# Editing a minibinder against a ribonuclease P protein

The target was the ribonuclease P protein component from unclassified Actinomycetota: MKARDMMQTIKASADIDSLFSKGQRGTSRRVLVLGLPTPEARDCGTGRVLFVAGKKLGNAVLRNRCKRVLRAACSRLGGPWPGFDVALVSRAGLADAPSSDVDRDVLEALRKAEILQ

The starting binder was a 79-residue minibinder: DEDEVADLFKQKTAEGFKKAAKKAVKEKGLSPSSVFAKLIAHPIPENKLPEEFQKAFIDFLKEEGSSEKFISLAKEILQ

The two are predicted to dock like this:
């Protein structure tokens, strides 16, 4: 089983609705985070993630690259984060940023969204 | 459900698109945020939604009284 196959993603529209309507918002230069504790996750452990790239970032190729960059950062920073549903949303400049800057931006946004300390 | 907003994805004009979104709220009891969540969860790629449809959806959120915080989020994701 490959590590990417174990990453739990948010797929149900009701769960996405809750995240966007109730989620705690955290922003950084190149990343927006929405985070919401899930009722079931505290009993079961594993968090879930959603990767989003807005249309103003560019064409589909660029936006898919942004999602891949976010997924890699999620993995490096220990996500999915237990007990949380998290959306990682790409902002301008993410695809061209070095991974150290990406990680810093994601971590900053996660802390502001109260996912991490 | 996809079926709750299926009419939304059949629209060929921005005006029809906004009308279908309002119909989903009024007739199916969906919140505007739920309509938004179904839009972004739909398998149609985001870049295939024409710019005028994006504006129409933001107008829909405003007309339904969505918070400025939510509208700002929707703009960041759709536009």
């Amino acid at each position: 089983m490959k590590a990417r196959d174990m990453m739990q993603t948010i797929k149900a529209s009701a769960d996405i609705d809750s995240l966007f309507s109730k989620g705690q918002r955290g922003t950084s230069r190149r990343v927006l985070v929405l985070g919401l504790p899930t009722p079931e996750a505290r009993d079961c452990g594993t968090g879930r993630v959603l990767f989003v790239a807005g249309k103003k970032l560019g064409n589909a190729v660029l936006r898919n690259r942004c999602k891949r960059v976010l997924r890699a950062a999620c993995s490096r920073l220990g996500g999915p984060w237990p007990g949380f549903d998290v959306a990682l949303v790409s902002r301008a400049g993410l695809a061209d940023a070095p991974s150290s800057d990406v990680d810093r931006d994601v971590l900053e946004a996660l802390r502001k969204a109260e996912i991490l300390q | 459900d996809e079926d709750e907003v299926a009419d939304l994805f059949k629209q060929k004009t921005a005006e029809g698109f906004k009308k279908a979104a309002k119909k989903a709220v009024k007739e199916k009891g969906l919140s505007p945020s739920s309509v938004f969540a179904k839009l972004i969860a739909h398998p149609i790629p985001e870049n295939k939604l024409p710019e005028e449809f994006q504006k129409a959806f933001i107008d829909f959120l405003k007309e339904e009284g969505s918070s400025e915080k939510f509208i700002s989020l929707a703009k960041e994701i759709l536009q």

The site on the target combined hydrophobic residues (I16, F20, L32, L34, V52, V89) with polar ones, including S13, the acidic D17 and the basic K22, R25, K55, K56, R63 and R91.

All structures and binding outcomes here were computed rather than measured. Each mutant was made from, and compared with, the best design so far, called the template. The first template was the starting binder, which could not be placed on the target with confidence.

## 1. S34->R, A37->S, L73->A and Q79->M

Swapping in these four edits gave a weaker predicted binder. Two made helix 3 more polar, one shortened a leucine in helix 5, and one changed the last residue. Neither design had a reliable pose, so contacts could not explain the loss, and the template stayed.

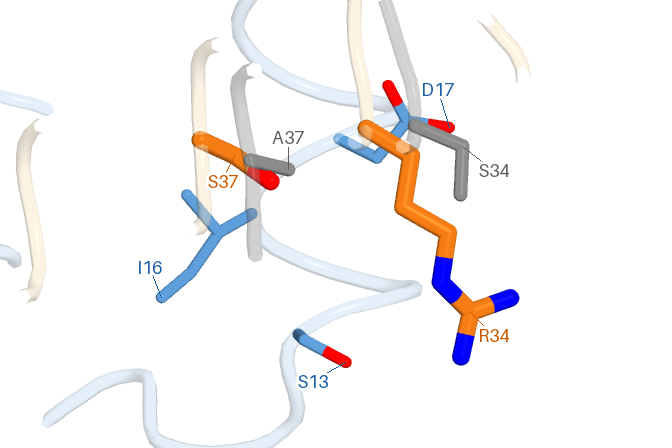
Binder edits A37->S and S34->R are shown with target S13, I16 and D17, with old side chains gray, new ones orange and target residues blue. These views use one predicted model apiece and draw its polar contacts as dashes; the text follows the consensus of the predictions, so the two can differ.

## 2. F36->M

With F36->M, predicted affinity rose. The binder now adopted a defined pose, with M36 in helix 3 resting against target F20. Methionine is hydrophobic but more flexible than phenylalanine, which may have eased the fit in this particular sequence. This mutant became the template.

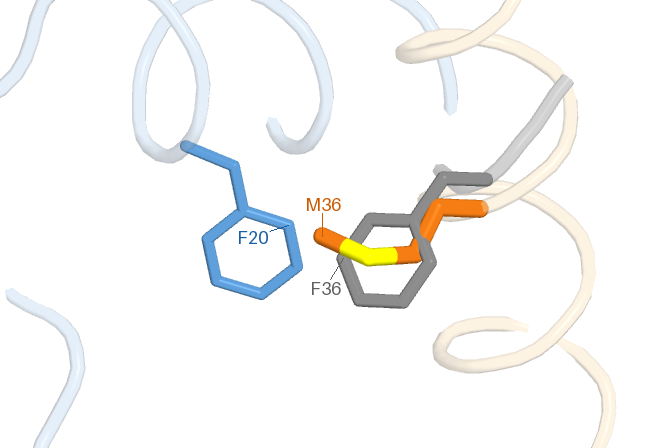
Binder edit F36->M is shown beside target F20.

## 3. M36->F, A37->S, I71->V and K75->E

When these edits were made, the binder was predicted to bind worse, and its pose became uncertain. The set undid the previous edit and put a hydroxyl where binder A37 had lain against target I16 and D17. The reversal alone could have accounted for the loss, but it was not separated from the other edits.

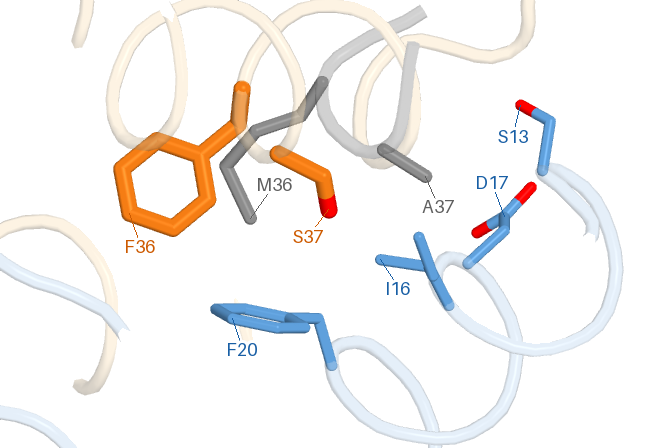
Binder edits A37->S and M36->F appear with target S13, I16, D17 and F20.

## 4. A37->R

In the A37->R mutant, modelled recognition of the target was poorer. The small alanine in helix 3 had sat against target I16 and D17, and with arginine no dependable pose emerged. Arginine can pair with aspartate, but this template may not have positioned the long side chain to do so.

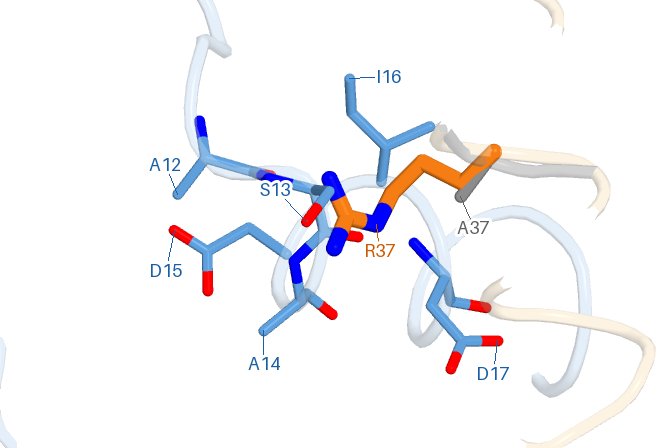
Binder edit A37->R is overlaid on the template's pose near target S13, I16 and D17.

## 5. S33->V

Scoring S33->V suggested much poorer binding. Binder S33, in helix 3, had hydrogen-bonded to target D17, and valine has no hydroxyl to offer. The mutant could not be placed reliably, so this template probably depended on that bond.

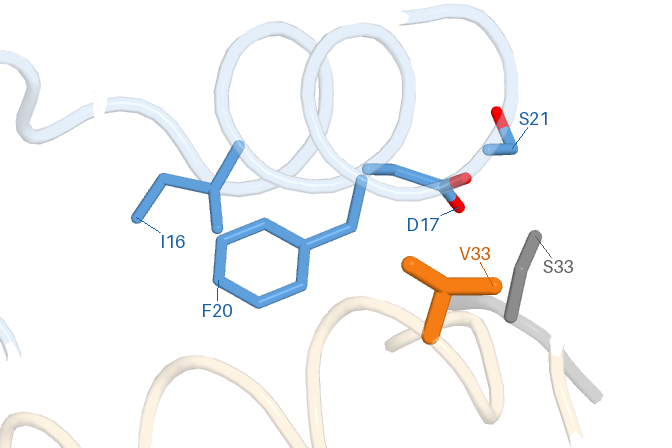
Binder edit S33->V is shown with target I16, D17, F20 and S21.

## 6. E4->L, S33->I, A37->S and E52->D

Swapping in this set left a far weaker predicted binder, without a settled pose. Isoleucine again removed the hydroxyl that had bonded to target D17, while serine altered the contact with target I16 and D17. Binder E4 and E52 had made no lasting contact, leaving the helix 3 edits as the likelier causes.

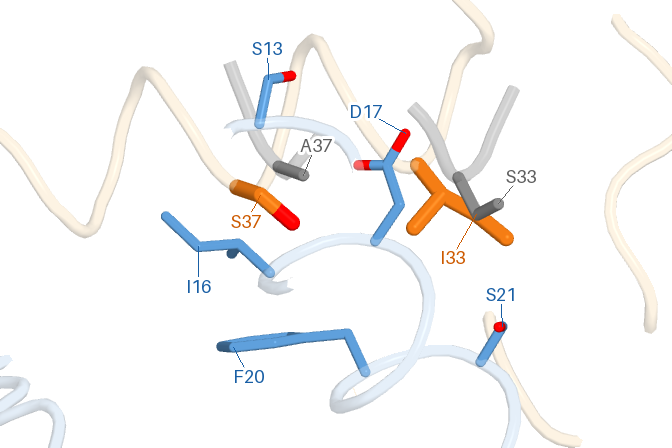
Binder edits A37->S and S33->I appear with target S13, I16, D17 and F20.

## 7. S33->R, M36->L, K69->Q and F70->R

With these edits, computed affinity fell sharply and the pose became unreliable. All four positions had touched the target: binder S33 at D17, binder M36 and F70 at F20, and binder K69 through a backbone hydrogen bond with R25. Replacing the aromatic F70 with a charged residue plausibly cost hydrophobic packing, though no edit was isolated.

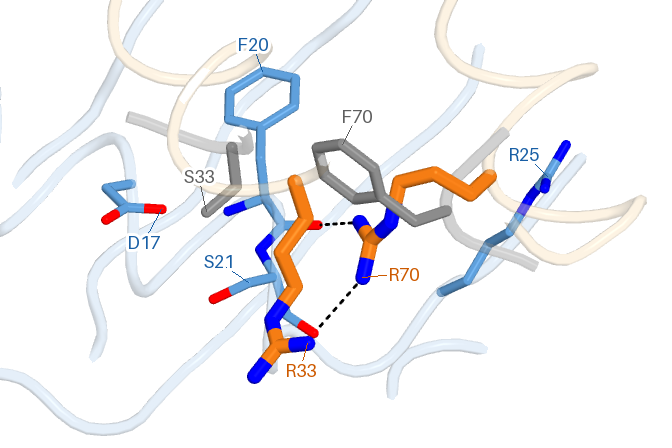
Binder edits S33->R and F70->R are shown with target D17, F20, S21 and R25.

## 8. E46->N, L49->A, K69->M and K75->A

Once these edits were made, the binder was expected to bind much worse. Binder L49 and K69 had formed backbone hydrogen bonds with target K55 and R25, respectively, while binder E46 and K75 had only grazed the target. Losing an acid near target K55 and R63 may have hurt, but without a trustworthy pose the cause remained open.

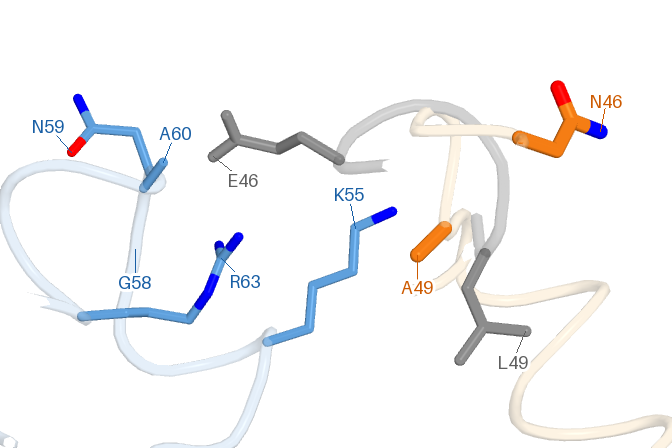
Binder edits E46->N and L49->A are overlaid on the template's pose near target K55, A60 and R63.

## 9. I77->R

In the I77->R mutant, predicted recognition was far poorer, and no clear pose remained. Binder I77, in helix 5, had nestled against target F20 and V89. Those side chains offer a charge no partner, so arginine probably lost hydrophobic contact and was costly to bury.

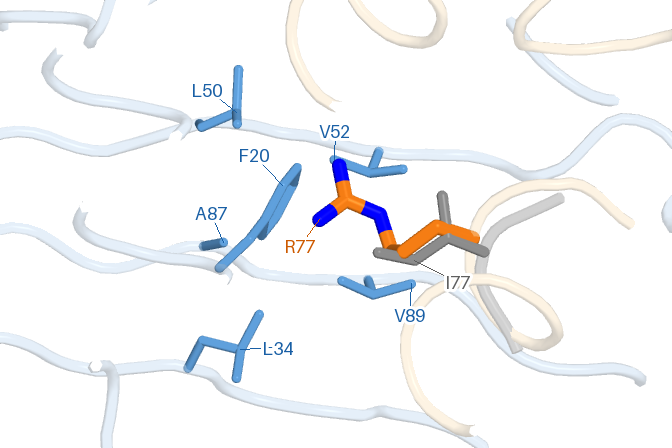
Binder edit I77->R is overlaid on the template's pose among target F20, L34, V52 and V89.

## 10. Q79->M

Scoring Q79->M suggested better binding. The binder's terminal glutamine had leaned on target K56, whereas methionine formed a backbone-to-backbone hydrogen bond with it. Because that bond uses no side-chain atoms, methionine may have helped by changing how the end of the chain lay. The template now carried M36 and M79.

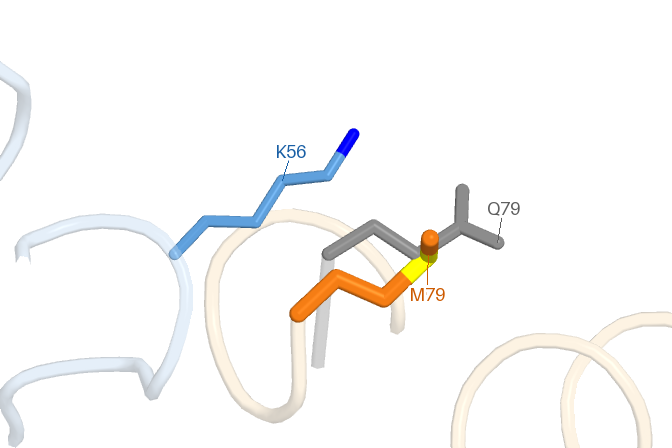
Binder edit Q79->M is shown beside target K56.

## 11. S31->R, E46->R, N47->G and K69->A

Swapping in these four produced a much weaker predicted binder with an uncertain pose. In the template, loop residue E46 had formed a salt bridge with target R63, so arginine would have brought like charges together. That was a plausible cause, although the set also changed binder K69, which had a backbone hydrogen bond with target R25.

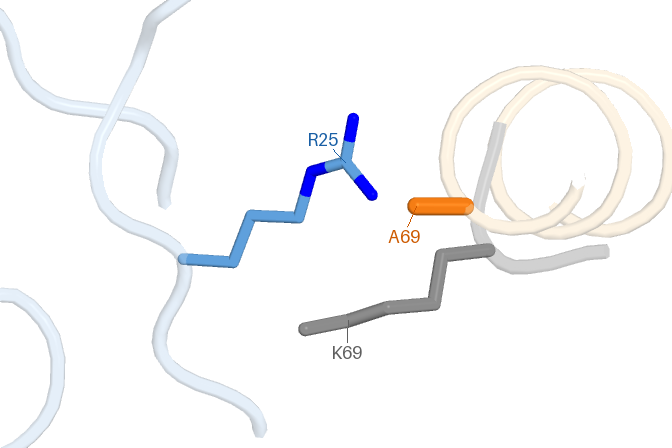
Binder edit K69->A is shown beside target R25.

## 12. A37->I, L49->Y, F70->L and E76->T

With these edits, modelled affinity dropped steeply, and the binder could not be positioned with confidence. Binder E76 had touched target L32 and formed a salt bridge with target R91, which neutral threonine could not keep. The binder residues facing target I16 and F20 changed too, so the blame could not be assigned.

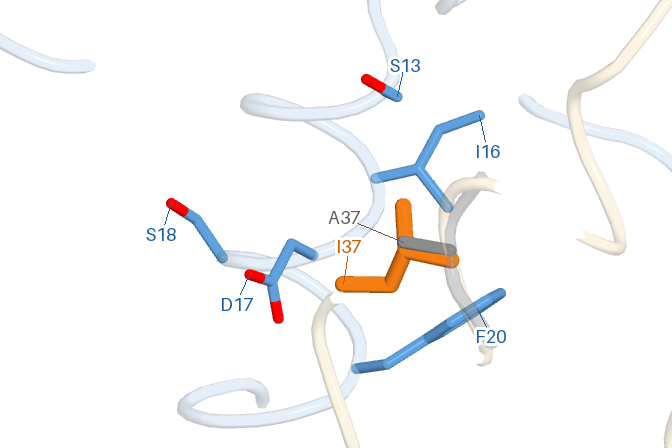
Binder edit A37->I is overlaid on the template's pose near target S13, I16, D17 and F20.

## 13. S33->V, A37->R, A41->L and I71->V

When these edits were made together, the binder was predicted to bind far better, and its pose shifted. Binder R37 formed a salt bridge with target D17 and a hydrogen bond with target S13, while lying against I16 and F20. Binder V33 touched D17 where serine had hydrogen-bonded. Binder A41 had met target S13, but the longer L41 reached the hydrophobic I16 and V52. Position 71 stayed out of contact.

Elsewhere, binder S34 gained a hydrogen bond to target D17, and binder H42 a backbone one to target K55. Binder K38, Q54 and I77 lost contacts with target S13, K55 and F20, respectively.

S33->V and A37->R had each hurt when made alone in an earlier template. The shifted pose may have made room for arginine while S34 took over the role of S33, though no single edit could be credited. All four entered the template.

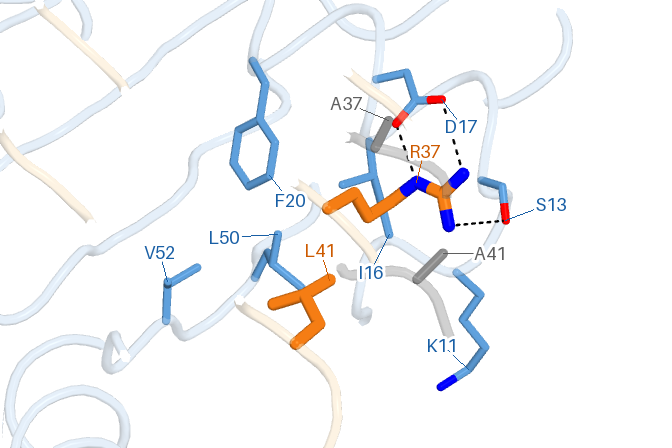
Binder edits A37->R and A41->L appear with target S13, I16, D17, F20 and V52.

## 14. P45->I

In the P45->I mutant, predicted recognition was about the same. The loop proline had rested on target K55 and made a backbone hydrogen bond with target R63, whereas isoleucine kept no stable contact. Binder L41, E46 and L49 also lost contacts, so the interface did not explain the neutral result. The template kept P45.

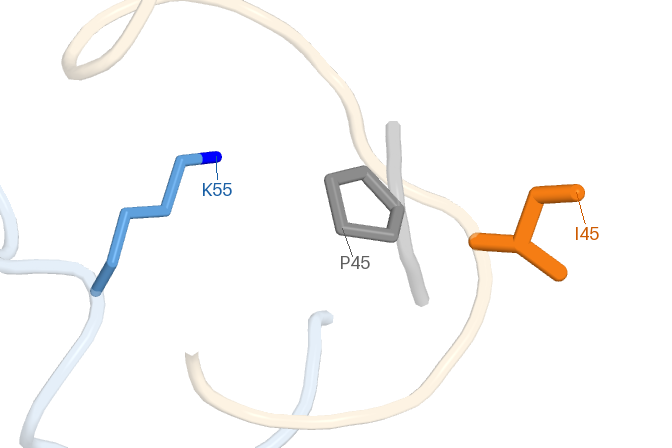
Binder edit P45->I is shown beside target K55.

## 15. L41->I, H42->E, E46->H and N47->W

Scoring this set suggested far poorer binding. Binder I41 still touched target V52 but traded I16 for F20. Loop positions 42 and 46 lost their backbone hydrogen bonds with target K55 and A60, and binder R37 left target F20. New contacts, including a backbone bond between binder W47 and target K55, apparently did not make up for these losses.

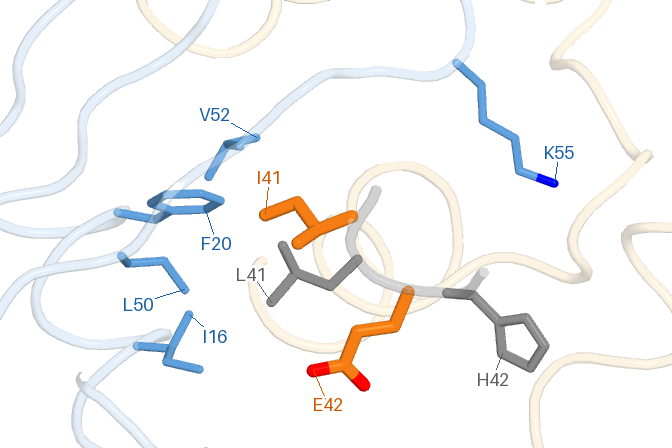
Binder edits L41->I and H42->E appear with target I16, F20, V52 and K55.

## 16. D59->E

Swapping in D59->E left predicted binding much like the template's. This helix 4 position made no sustained target contact with either acid, so a small extension with the same charge probably mattered little. The edit was not kept.

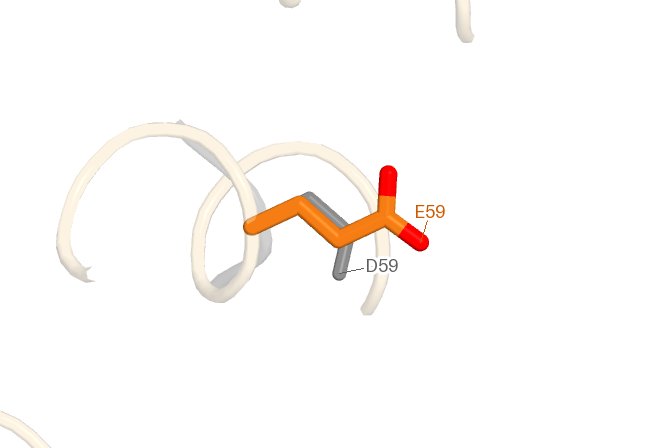
Binder edit D59->E is shown with no target residue near enough to draw.

## 17. A24->L, M36->F, P45->I and K48->P

With these edits, predicted affinity rose. Binder F36 lay against target F20 as methionine had, suggesting that the earlier preference for methionine depended on context. Binder I45 now made a backbone hydrogen bond with target K55. Binder P48 only brushed target K55 and K56, where lysine had pressed against K56 and G58, and position 24 in helix 2 remained out of contact.

Binder L73 gained contact with target L32, while binder S34, E46 and L49 lost hydrogen bonds. Moving the proline may have reshaped the loop, but the contacts did not single out a cause. All four edits were kept.

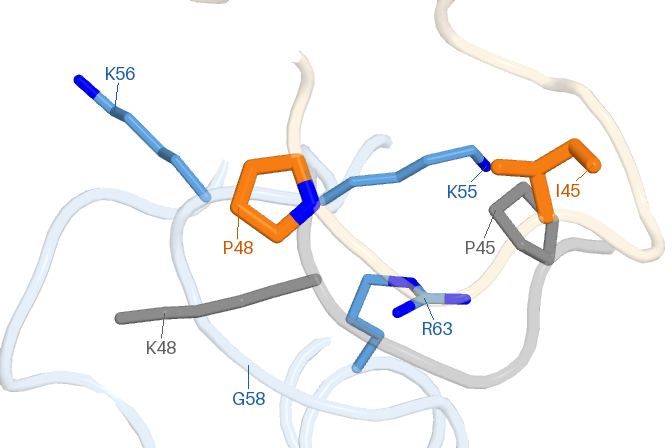
Binder edits K48->P and P45->I appear with target K55, K56, G58 and R63.

## 18. L41->E, H42->M, E46->D and L73->M

When these edits were made, the binder was expected to bind far worse, and it had no convincing pose. Glutamate put a charge where binder L41 had met target V52, and aspartate shortened the acid that had paired with target R63. Binder L73, which had fitted against target F20, L32 and L34, changed as well. Any of the four could have contributed.

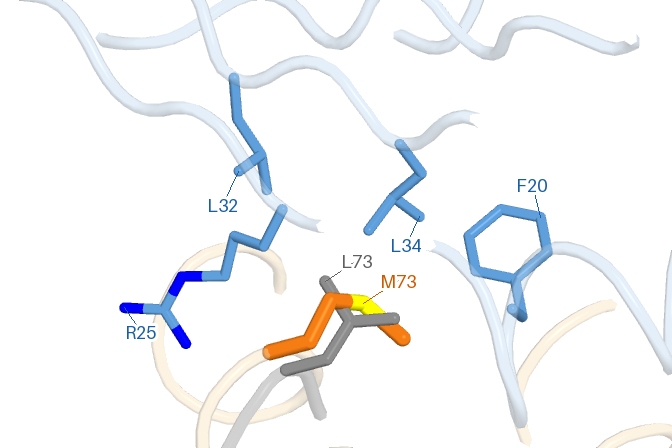
Binder edit L73->M is shown with target F20, R25, L32 and L34.

## 19. V33->R, S34->N, L41->W and I77->S

In this mutant, modelled recognition was much poorer, and the pose was uncertain. Tryptophan may have been too bulky where binder L41 had met target V52, and serine too small and polar to replace binder I77 against target V89. The two edits near target D17 prevented a firm attribution.

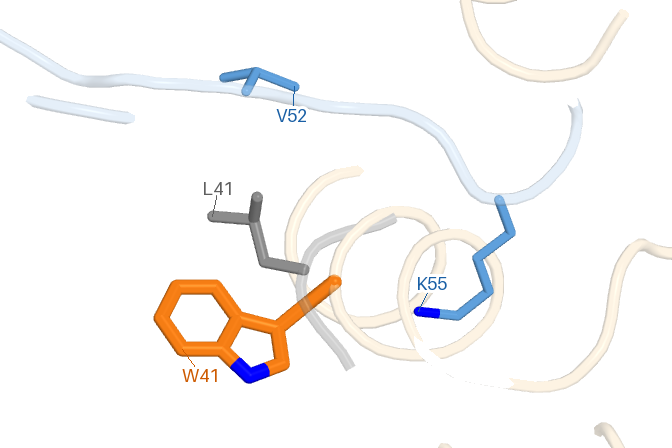
Binder edit L41->W is overlaid on the template's pose near target V52 and K55.

## The final design and what the predictions favored

Mutant 17 was the best overall, with a confidently modelled interface and far better predicted binding than the start. It carried A24->L, S33->V, A37->R, A41->L, P45->I, K48->P, I71->V and Q79->M, with F36 restored.

Final sequence: DEDEVADLFKQKTAEGFKKAAKKLVKEKGLSPVSVFRKLILHPIIENPLPEEFQKAFIDFLKEEGSSEKFVSLAKEILM

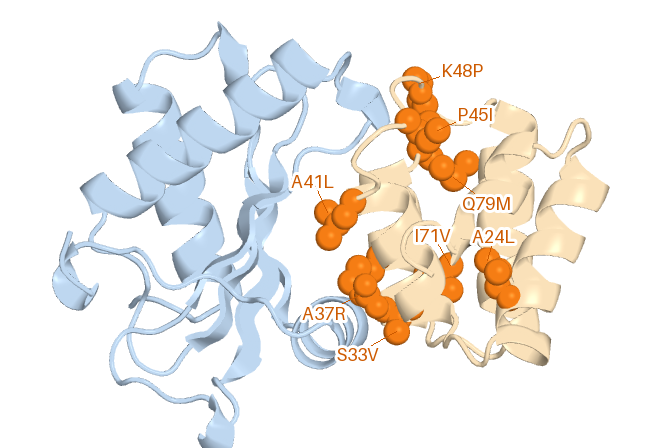
The final complex shows the target in pale blue and the binder in pale orange, with side chains that differ from the start as orange spheres.

The predictions favored a hydrophobic face built from helices 3 and 5. Binder F36, I40, F70 and L73 gathered around target F20, with L73 also covering target L32 and L34. Medium-sized aliphatic side chains at binder positions 41 and 77 met target V52 and V89, respectively.

Around that face, they favored complementary polar groups. Binder R37, accompanied by V33 and L41, engaged target D17 and S13. Binder E46 paired with target R63, and binder E76 with target R25 and R91. Hydrogen bonds linked binder S72 to target R25 and binder K69 to the backbone of target K22 and G23, while binder H42 and I45 made backbone bonds with target K55.

The clearest edit to avoid was arginine at binder position 77. Sets that put charge at 41 or 70, put great bulk at 41, or replaced E46 or E76 also fared badly, though those edits were never isolated. Valine at 33 and arginine at 37 were disfavored singly, and favored only within the combination that shifted the pose.